Target, a DksA C4-type domain-containing protein from Betaproteobacteria: MNKELDDQLCQRYPKIFDDCRRTMCNDGWFDLLDVLCERLQFWTDHNRAPQVVVSQVKEKWGELSFYGQGGNQEQDGMITMAEGMSARICEHCGKPGTTLVSGEIYLTRCQEHAPSRGSVAAEQ

Starting binder, a 63-residue, three-helix minibinder: VKVNDFFDELLRRFARYYNDEEAAKLRELARLMRLFYRQYRRADAKDRSQFRRAFRAAFRRLR

Backbone model:
Amino acid sequence: MNKELDDQLCQRYPKIFDDCRRTMCNDGWFDLLDVLCERLQFWTDHNRAPQVVVSQVKEKWGELSFYGQGGNQEQDGMITMAEGMSARICEHCGKPGTTLVSGEIYLTRCQEHAPSRGSVAAEQ
Amino acid sequence: VKVNDFFDELLRRFARYYNDEEAAKLRELARLMRLFYRQYRRADAKDRSQFRRAFRAAFRRLR
């Protein structure tokens, strides 16, 4: 993600992003990550849930992969929901999107940010 | 404490990006995710891992 947005996540959630490692996804998933991390931290701070610490955040097969450690059942459920939601959010801009497949390449994009077409088909 | 609070926050955050048709799709998606989260919370650890993989596969195929 761009440096300013990664810095905001790290500043807002210093216990989750304890090493301030960059996210390996595009800016369109910033709001998704911000809501997820706020709810994870809220559960730690107010519902006696454990502290989630992320080791890696990236795009994988057109979806968000959030590698958080230490969470309880409810925090893991929130992570799973956020990862599922990412398949319908344009990774580039955050507008509604779909996963597109070209050979072994998977992208989740809105119509405006979909790659130029001749050969990309939507995943069935 | 509240699955609805998490999910309501997601919906509220993304509603500003969506027109009426897209918002209707998002509300339907939200209904399915609430059902999934309720089942996921009650599953044991082995079942949760298998359920998560099945959910991601099914979710990728939803329109």

The site is mostly helical. The target's L32, V35, L36, M78, M81 and M85 form a nonpolar surface bordered by charged D31, D34, E63, E83 and R88. All structures and outcomes here are computed predictions, untested by experiment. Each variant mutates the template, the best binder so far.

## Variant 1

Problem: Binder Y40 rests against target D76 and G77. What does Y40F do?

Solution: The score is about level. F40 keeps the same partners, suggesting that the hydroxyl contributes little.

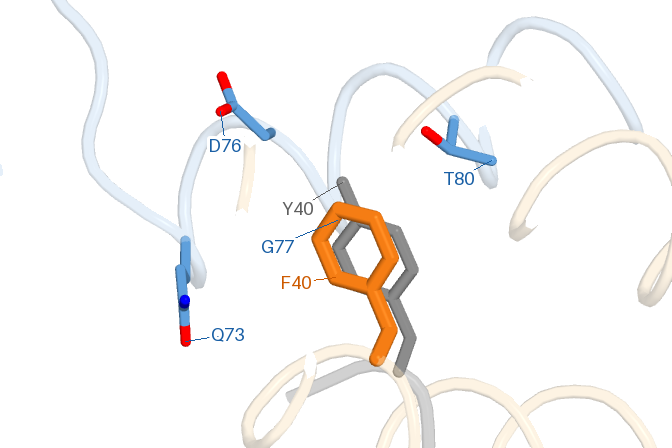
Y40F beside Q73, D76, G77 and T80, with the old side chain gray, the new orange and target residues blue. Throughout, dashed lines are the polar contacts of just the one model drawn; the text counts only contacts that most of the models share.

## Variant 2

Problem: Binder L29 lies on target M85 and R88, R41 contacts Q73 and E74, and R48 grazes Q73. How does L29Q/R41S/R48E fare?

Solution: It is inferior by the score, with no reliable placement. Polar glutamine may suit M85 poorly, but any of the mutations could be responsible.

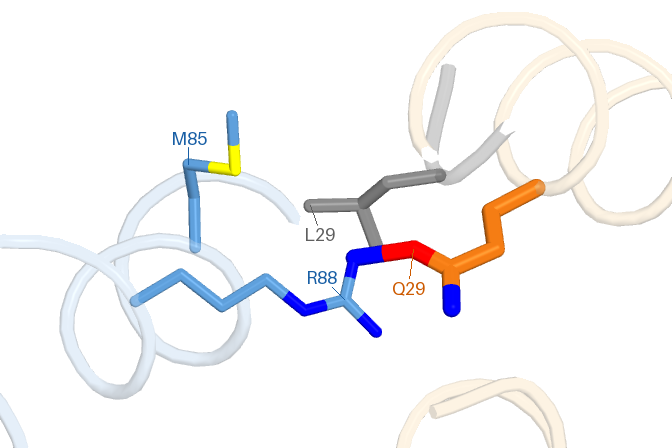
L29Q beside target M85 and R88.

## Variant 3

Problem: Binder Y37 covers target G77 and M81, while R63 brushes R88. What follows from Y37I/R63Y?

Solution: The score hardly moves. The pose is uncertain, so contacts cannot explain why.

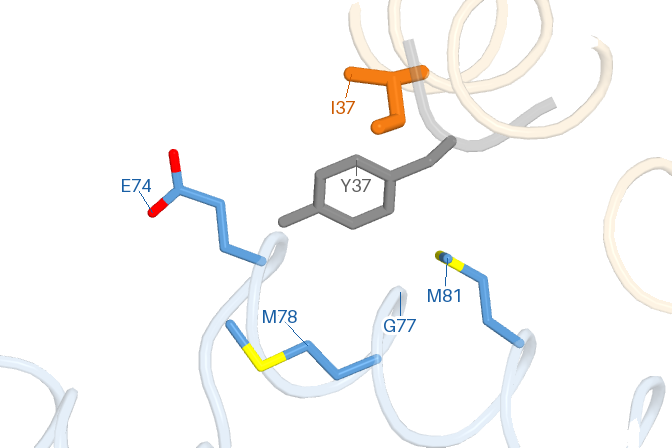
Y37I, overlaid on the earlier pose, near target G77 and M81.

## Variant 4

Problem: Binder F14 touches target D31, L32 and I89, R52 touches T80, and R56 pairs with E83. What about F14Y/R52F/R56D?

Solution: By the model, it is less likely to bind. No dependable pose emerges, though D56 might repel target E83.

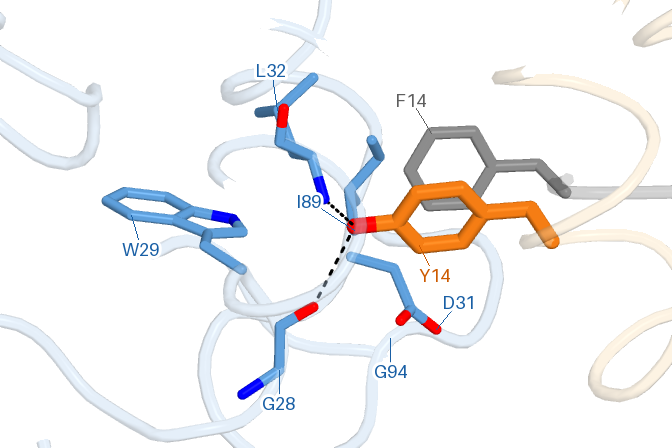
F14Y near target D31, L32 and I89.

## Variant 5

Problem: Binder L26 only grazes target M85. Does L26Q matter?

Solution: The mutation is predicted to destabilize the complex, and the placement is unclear. Leucine may support the binder's own fold.

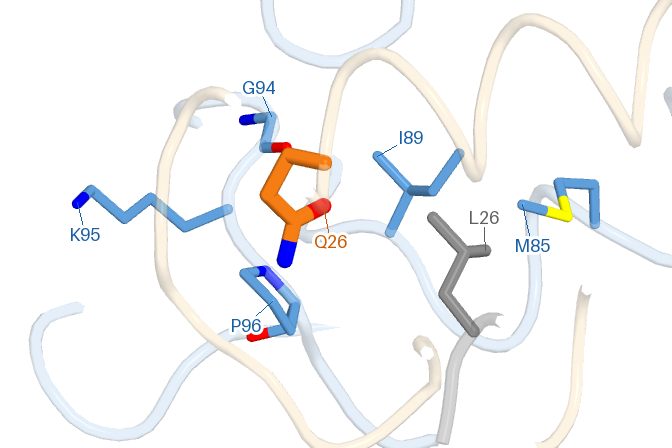
L26Q, overlaid on the earlier pose, near target M85 and I89.

## Variant 6

Problem: Binder Y37 sits on target G77 and M81. What happens with Y37F?

Solution: The score is essentially unchanged. The hydroxyl seems dispensable, although the pose is doubtful.

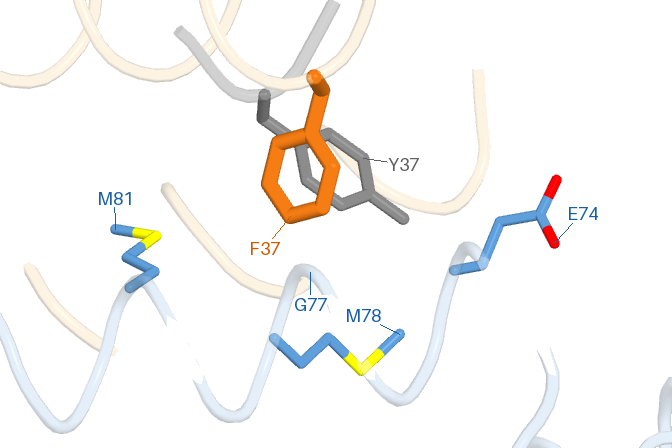
Y37F near target G77 and M81.

## Variant 7

Problem: Binder R13 forms salt bridges with target D31 and D34, and E22 touches P96. How does R13M/E22A compare?

Solution: This variant is inferior by the score and has no trustworthy pose. Methionine cannot form those bridges, a plausible cost, but E22A may contribute.

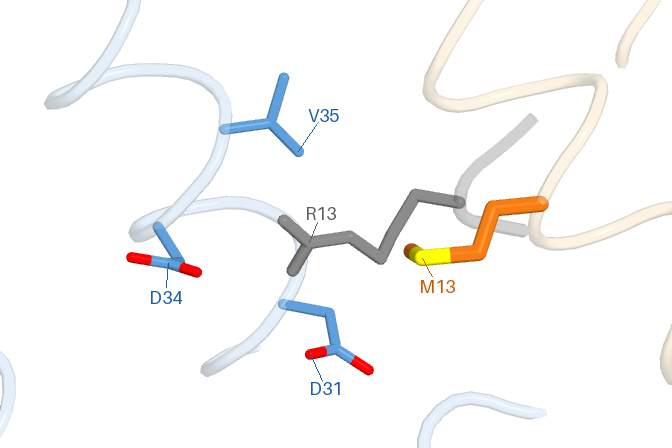
R13M, overlaid on the earlier pose, near target D31, D34 and V35.

## Variant 8

Problem: Binder E9 leans on target V35, and the L62 backbone hydrogen-bonds to R88. What does E9A/L62M do?

Solution: It is predicted to stabilize the complex and becomes the template. A9 scarcely reaches V35, while M62 keeps the backbone bond. Removing an acid near target D31 and D34 may help, but the contacts offer no clear explanation.

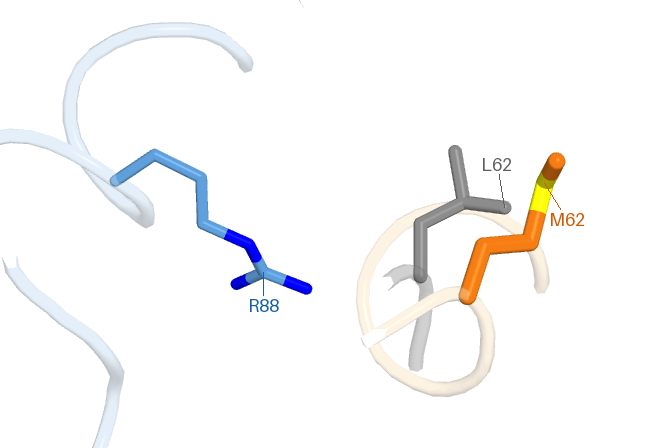
L62M beside target R88.

## Variant 9

Problem: Binder L29 touches target M85 and R88, R52 bonds to T80 and E83, and F59 covers G84 and R88. How does L29M/R52K/F59M fare?

Solution: Far superior by the score, it becomes the template. M29 keeps its partners, K52 retains only packing on T80, and M59 lies on G84 and M85 with a backbone bond to R88. Binder F14 also reaches M85. Flexible methionines may fit this patch more closely, though no mutation is isolated.

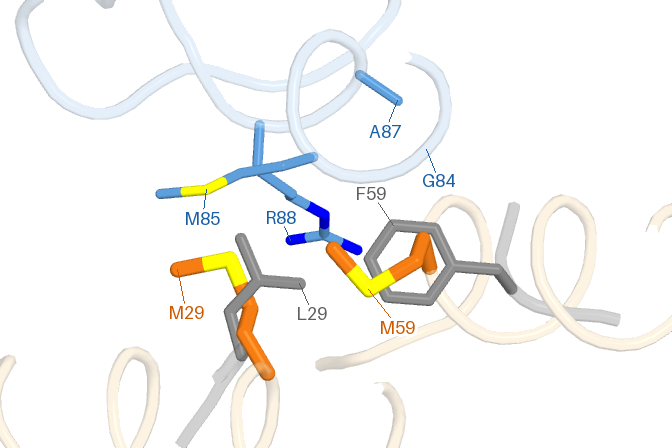
F59M and L29M around target G84, M85 and R88.

## Variant 10

Problem: Binder R56 forms a salt bridge with target E83. What changes with R56K?

Solution: The model finds it more likely to bind, so it is the new template. K56 bridges both E63 and E83, suggesting that lysine fits better between these acids.

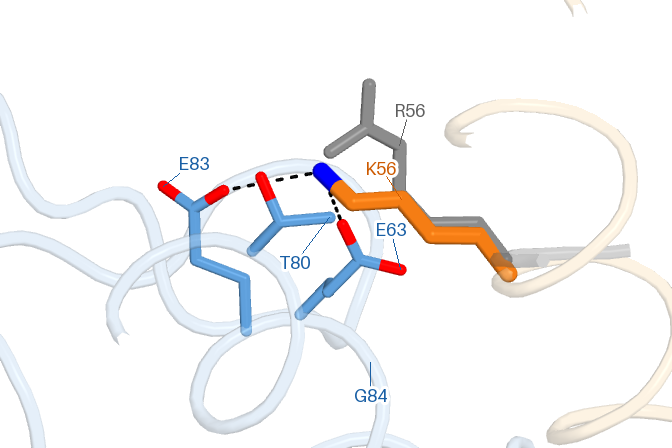
R56K beside target E63 and E83.

## Variant 11

Problem: Binder F7 rests on target M81, and K25 sits near the similarly charged R88. What about F7Y/K25L?

Solution: The score stays about even, and the template stands. Y7 and L25 only brush those partners, so lost packing may offset relieved repulsion.

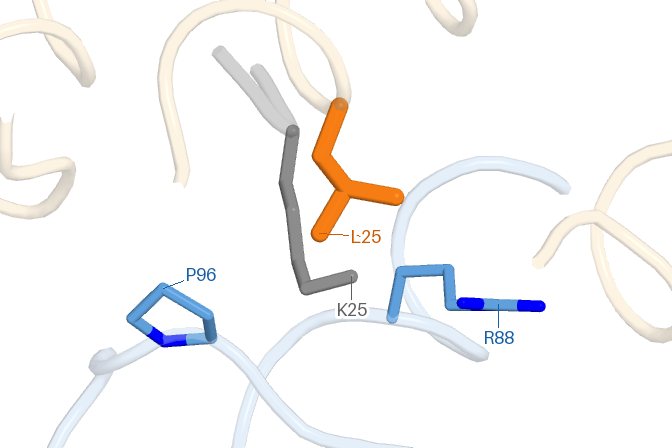
K25L near target R88 and P96.

## Variant 12

Problem: Binder E22 pairs with target K95, Y40 contacts Q73 and G77, and F55 covers T80, M81 and G84. What follows from E22P/Y40P/F55I?

Solution: Strong destabilization of the complex is predicted, with no reliable pose. The prolines may disrupt the binder's second helix, and isoleucine may cover less surface.

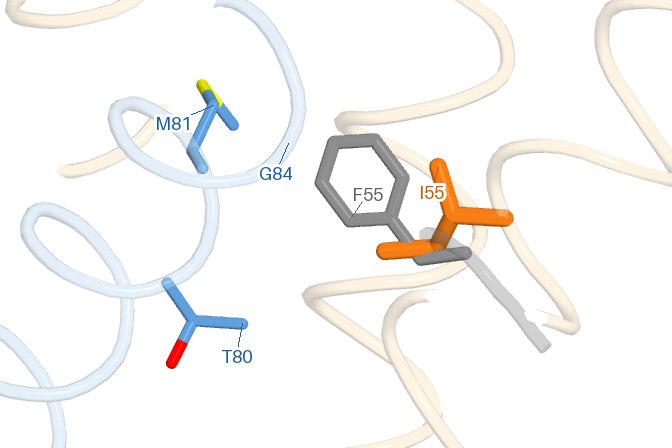
F55I near target T80, M81 and G84.

## Variant 13

Problem: Binder F6 spans target V35, L36, R39, M78 and M81. R48 bonds to Q73, and M59 covers G84, M85 and R88. How does F6I/R48Y/M59L compare?

Solution: It is far inferior by the score. I6 loses V35 and R39, L59 keeps only G84, and Y48 shifts to D76 and G77. The branched replacements probably pack less fully.

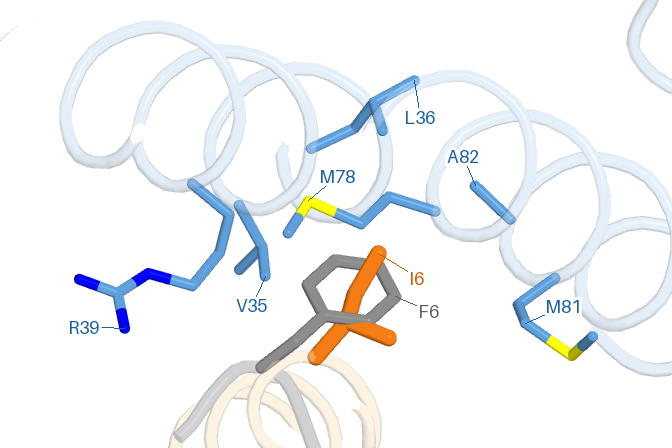
F6I among target V35, L36, R39, M78 and M81.

## Variant 14

Problem: Binder F7 touches target M81, and K56 bridges E63 and E83. What does F7P/K56D do?

Solution: Binding becomes much less likely, by the model. P7 has no lasting contact, and D56 sits near acidic E63. Charge repulsion and helix distortion are both plausible causes.

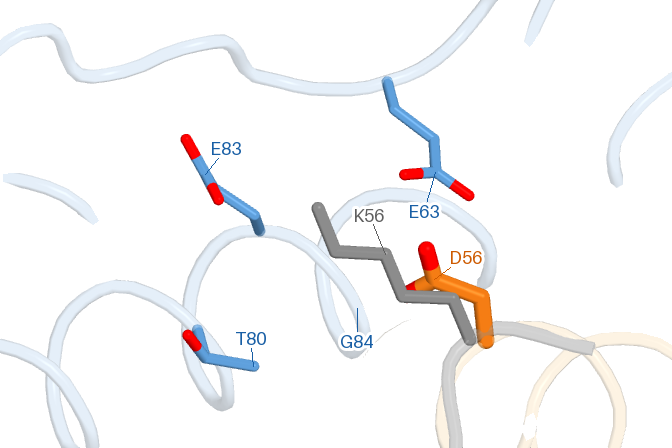
K56D near target E63 and E83.

## Variant 15

Problem: Binder Y17 hydrogen-bonds to target D31 and K95, K52 touches T80, and F55 covers T80, M81 and G84. What about Y17W/K52R/F55D?

Solution: The variant is predicted to destabilize the complex greatly. W17 lies on G94 and K95 without those bonds, while R52 and D55 barely reach T80. Aspartate likely cannot replace the ring's packing, though the effects are entangled.

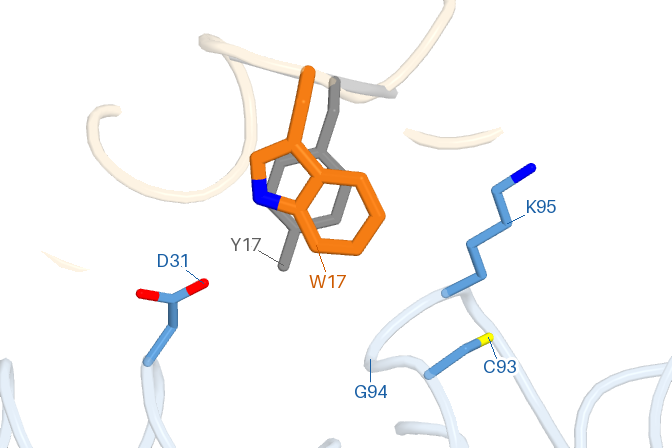
Y17W near target D31, G94 and K95.

## Variant 16

Problem: Binder V1 touches target F42 and W43, A9 grazes V35, and R16 pairs with D31. How does V1W/A9F/R16N fare?

Solution: By the score, it is markedly inferior. W1 keeps only W43, F9 meets R39, and N16 loses steady contact. Binder K56 also lets go of E63, so lost salt bridges may outweigh any added packing.

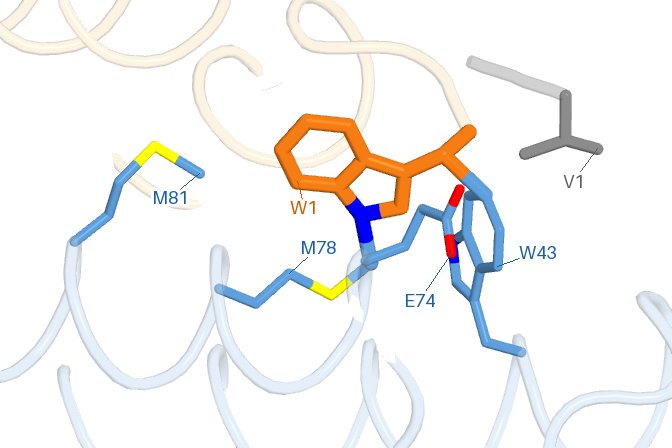
V1W, with the old binder overlaid on the new pose, near target W43 and M78.

## Variant 17

Problem: Binder V3 touches target W43, and F14 nestles among D31, L32, M85 and I89. What happens with V3F/F14N?

Solution: The model considers it less likely to bind. F3 moves to M81, which binder F7 leaves, and N14 merely brushes G94. Small, polar asparagine probably leaves a nonpolar hollow unfilled.

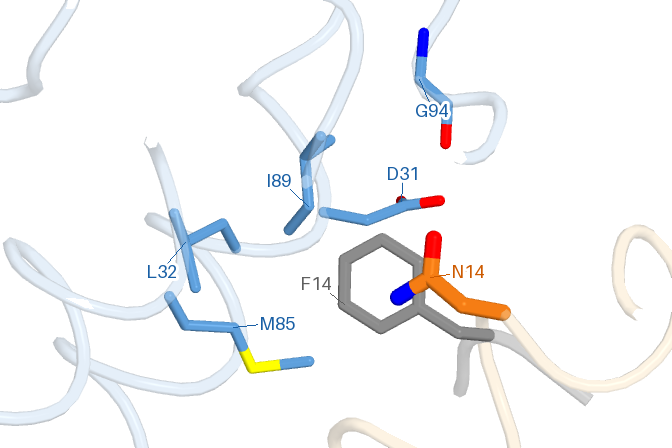
F14N near target L32, M85, I89 and G94.

## The resulting design

Variant 10 is best overall, carrying E9A/L29M/R52K/R56K/F59M/L62M. It is far superior to the start by the score, with a confidently modelled interface.

Final binder: VKVNDFFDALLRRFARYYNDEEAAKLREMARLMRLFYRQYRRADAKDRSQFKRAFKAAMRRMR

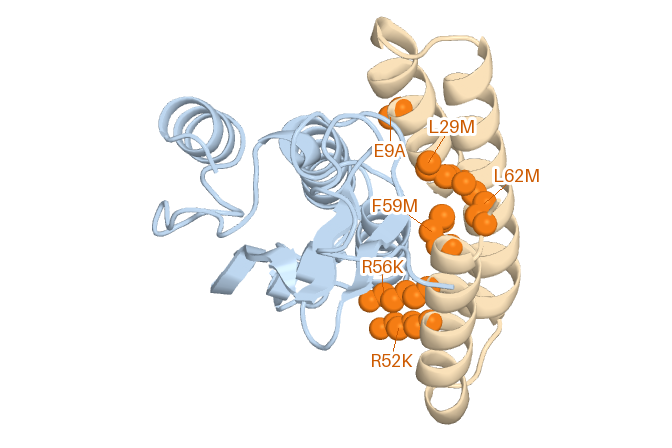
The final complex, with the target pale blue, the binder pale orange and changed side chains as orange spheres.

## What this target wants

The predictions favor a broad nonpolar center: phenylalanine at binder positions 6, 14 and 55 against target L32, L36, M81 and M85, and methionine at 29 and 59 around M85 and R88. Most of this evidence comes from combined mutations.

At the edges, they favor positive side chains facing the target's acids: binder R13 and R16 at D31, and especially K56 between E63 and E83. Binder Y17 adds a hydrogen bond to D31, whereas the hydroxyls of Y37 and Y40 appear optional.

The predictions argue against an acid at binder position 56, prolines within helices, smaller or polar replacements for the central rings, and glutamine at 26, even though that position hardly touches the target.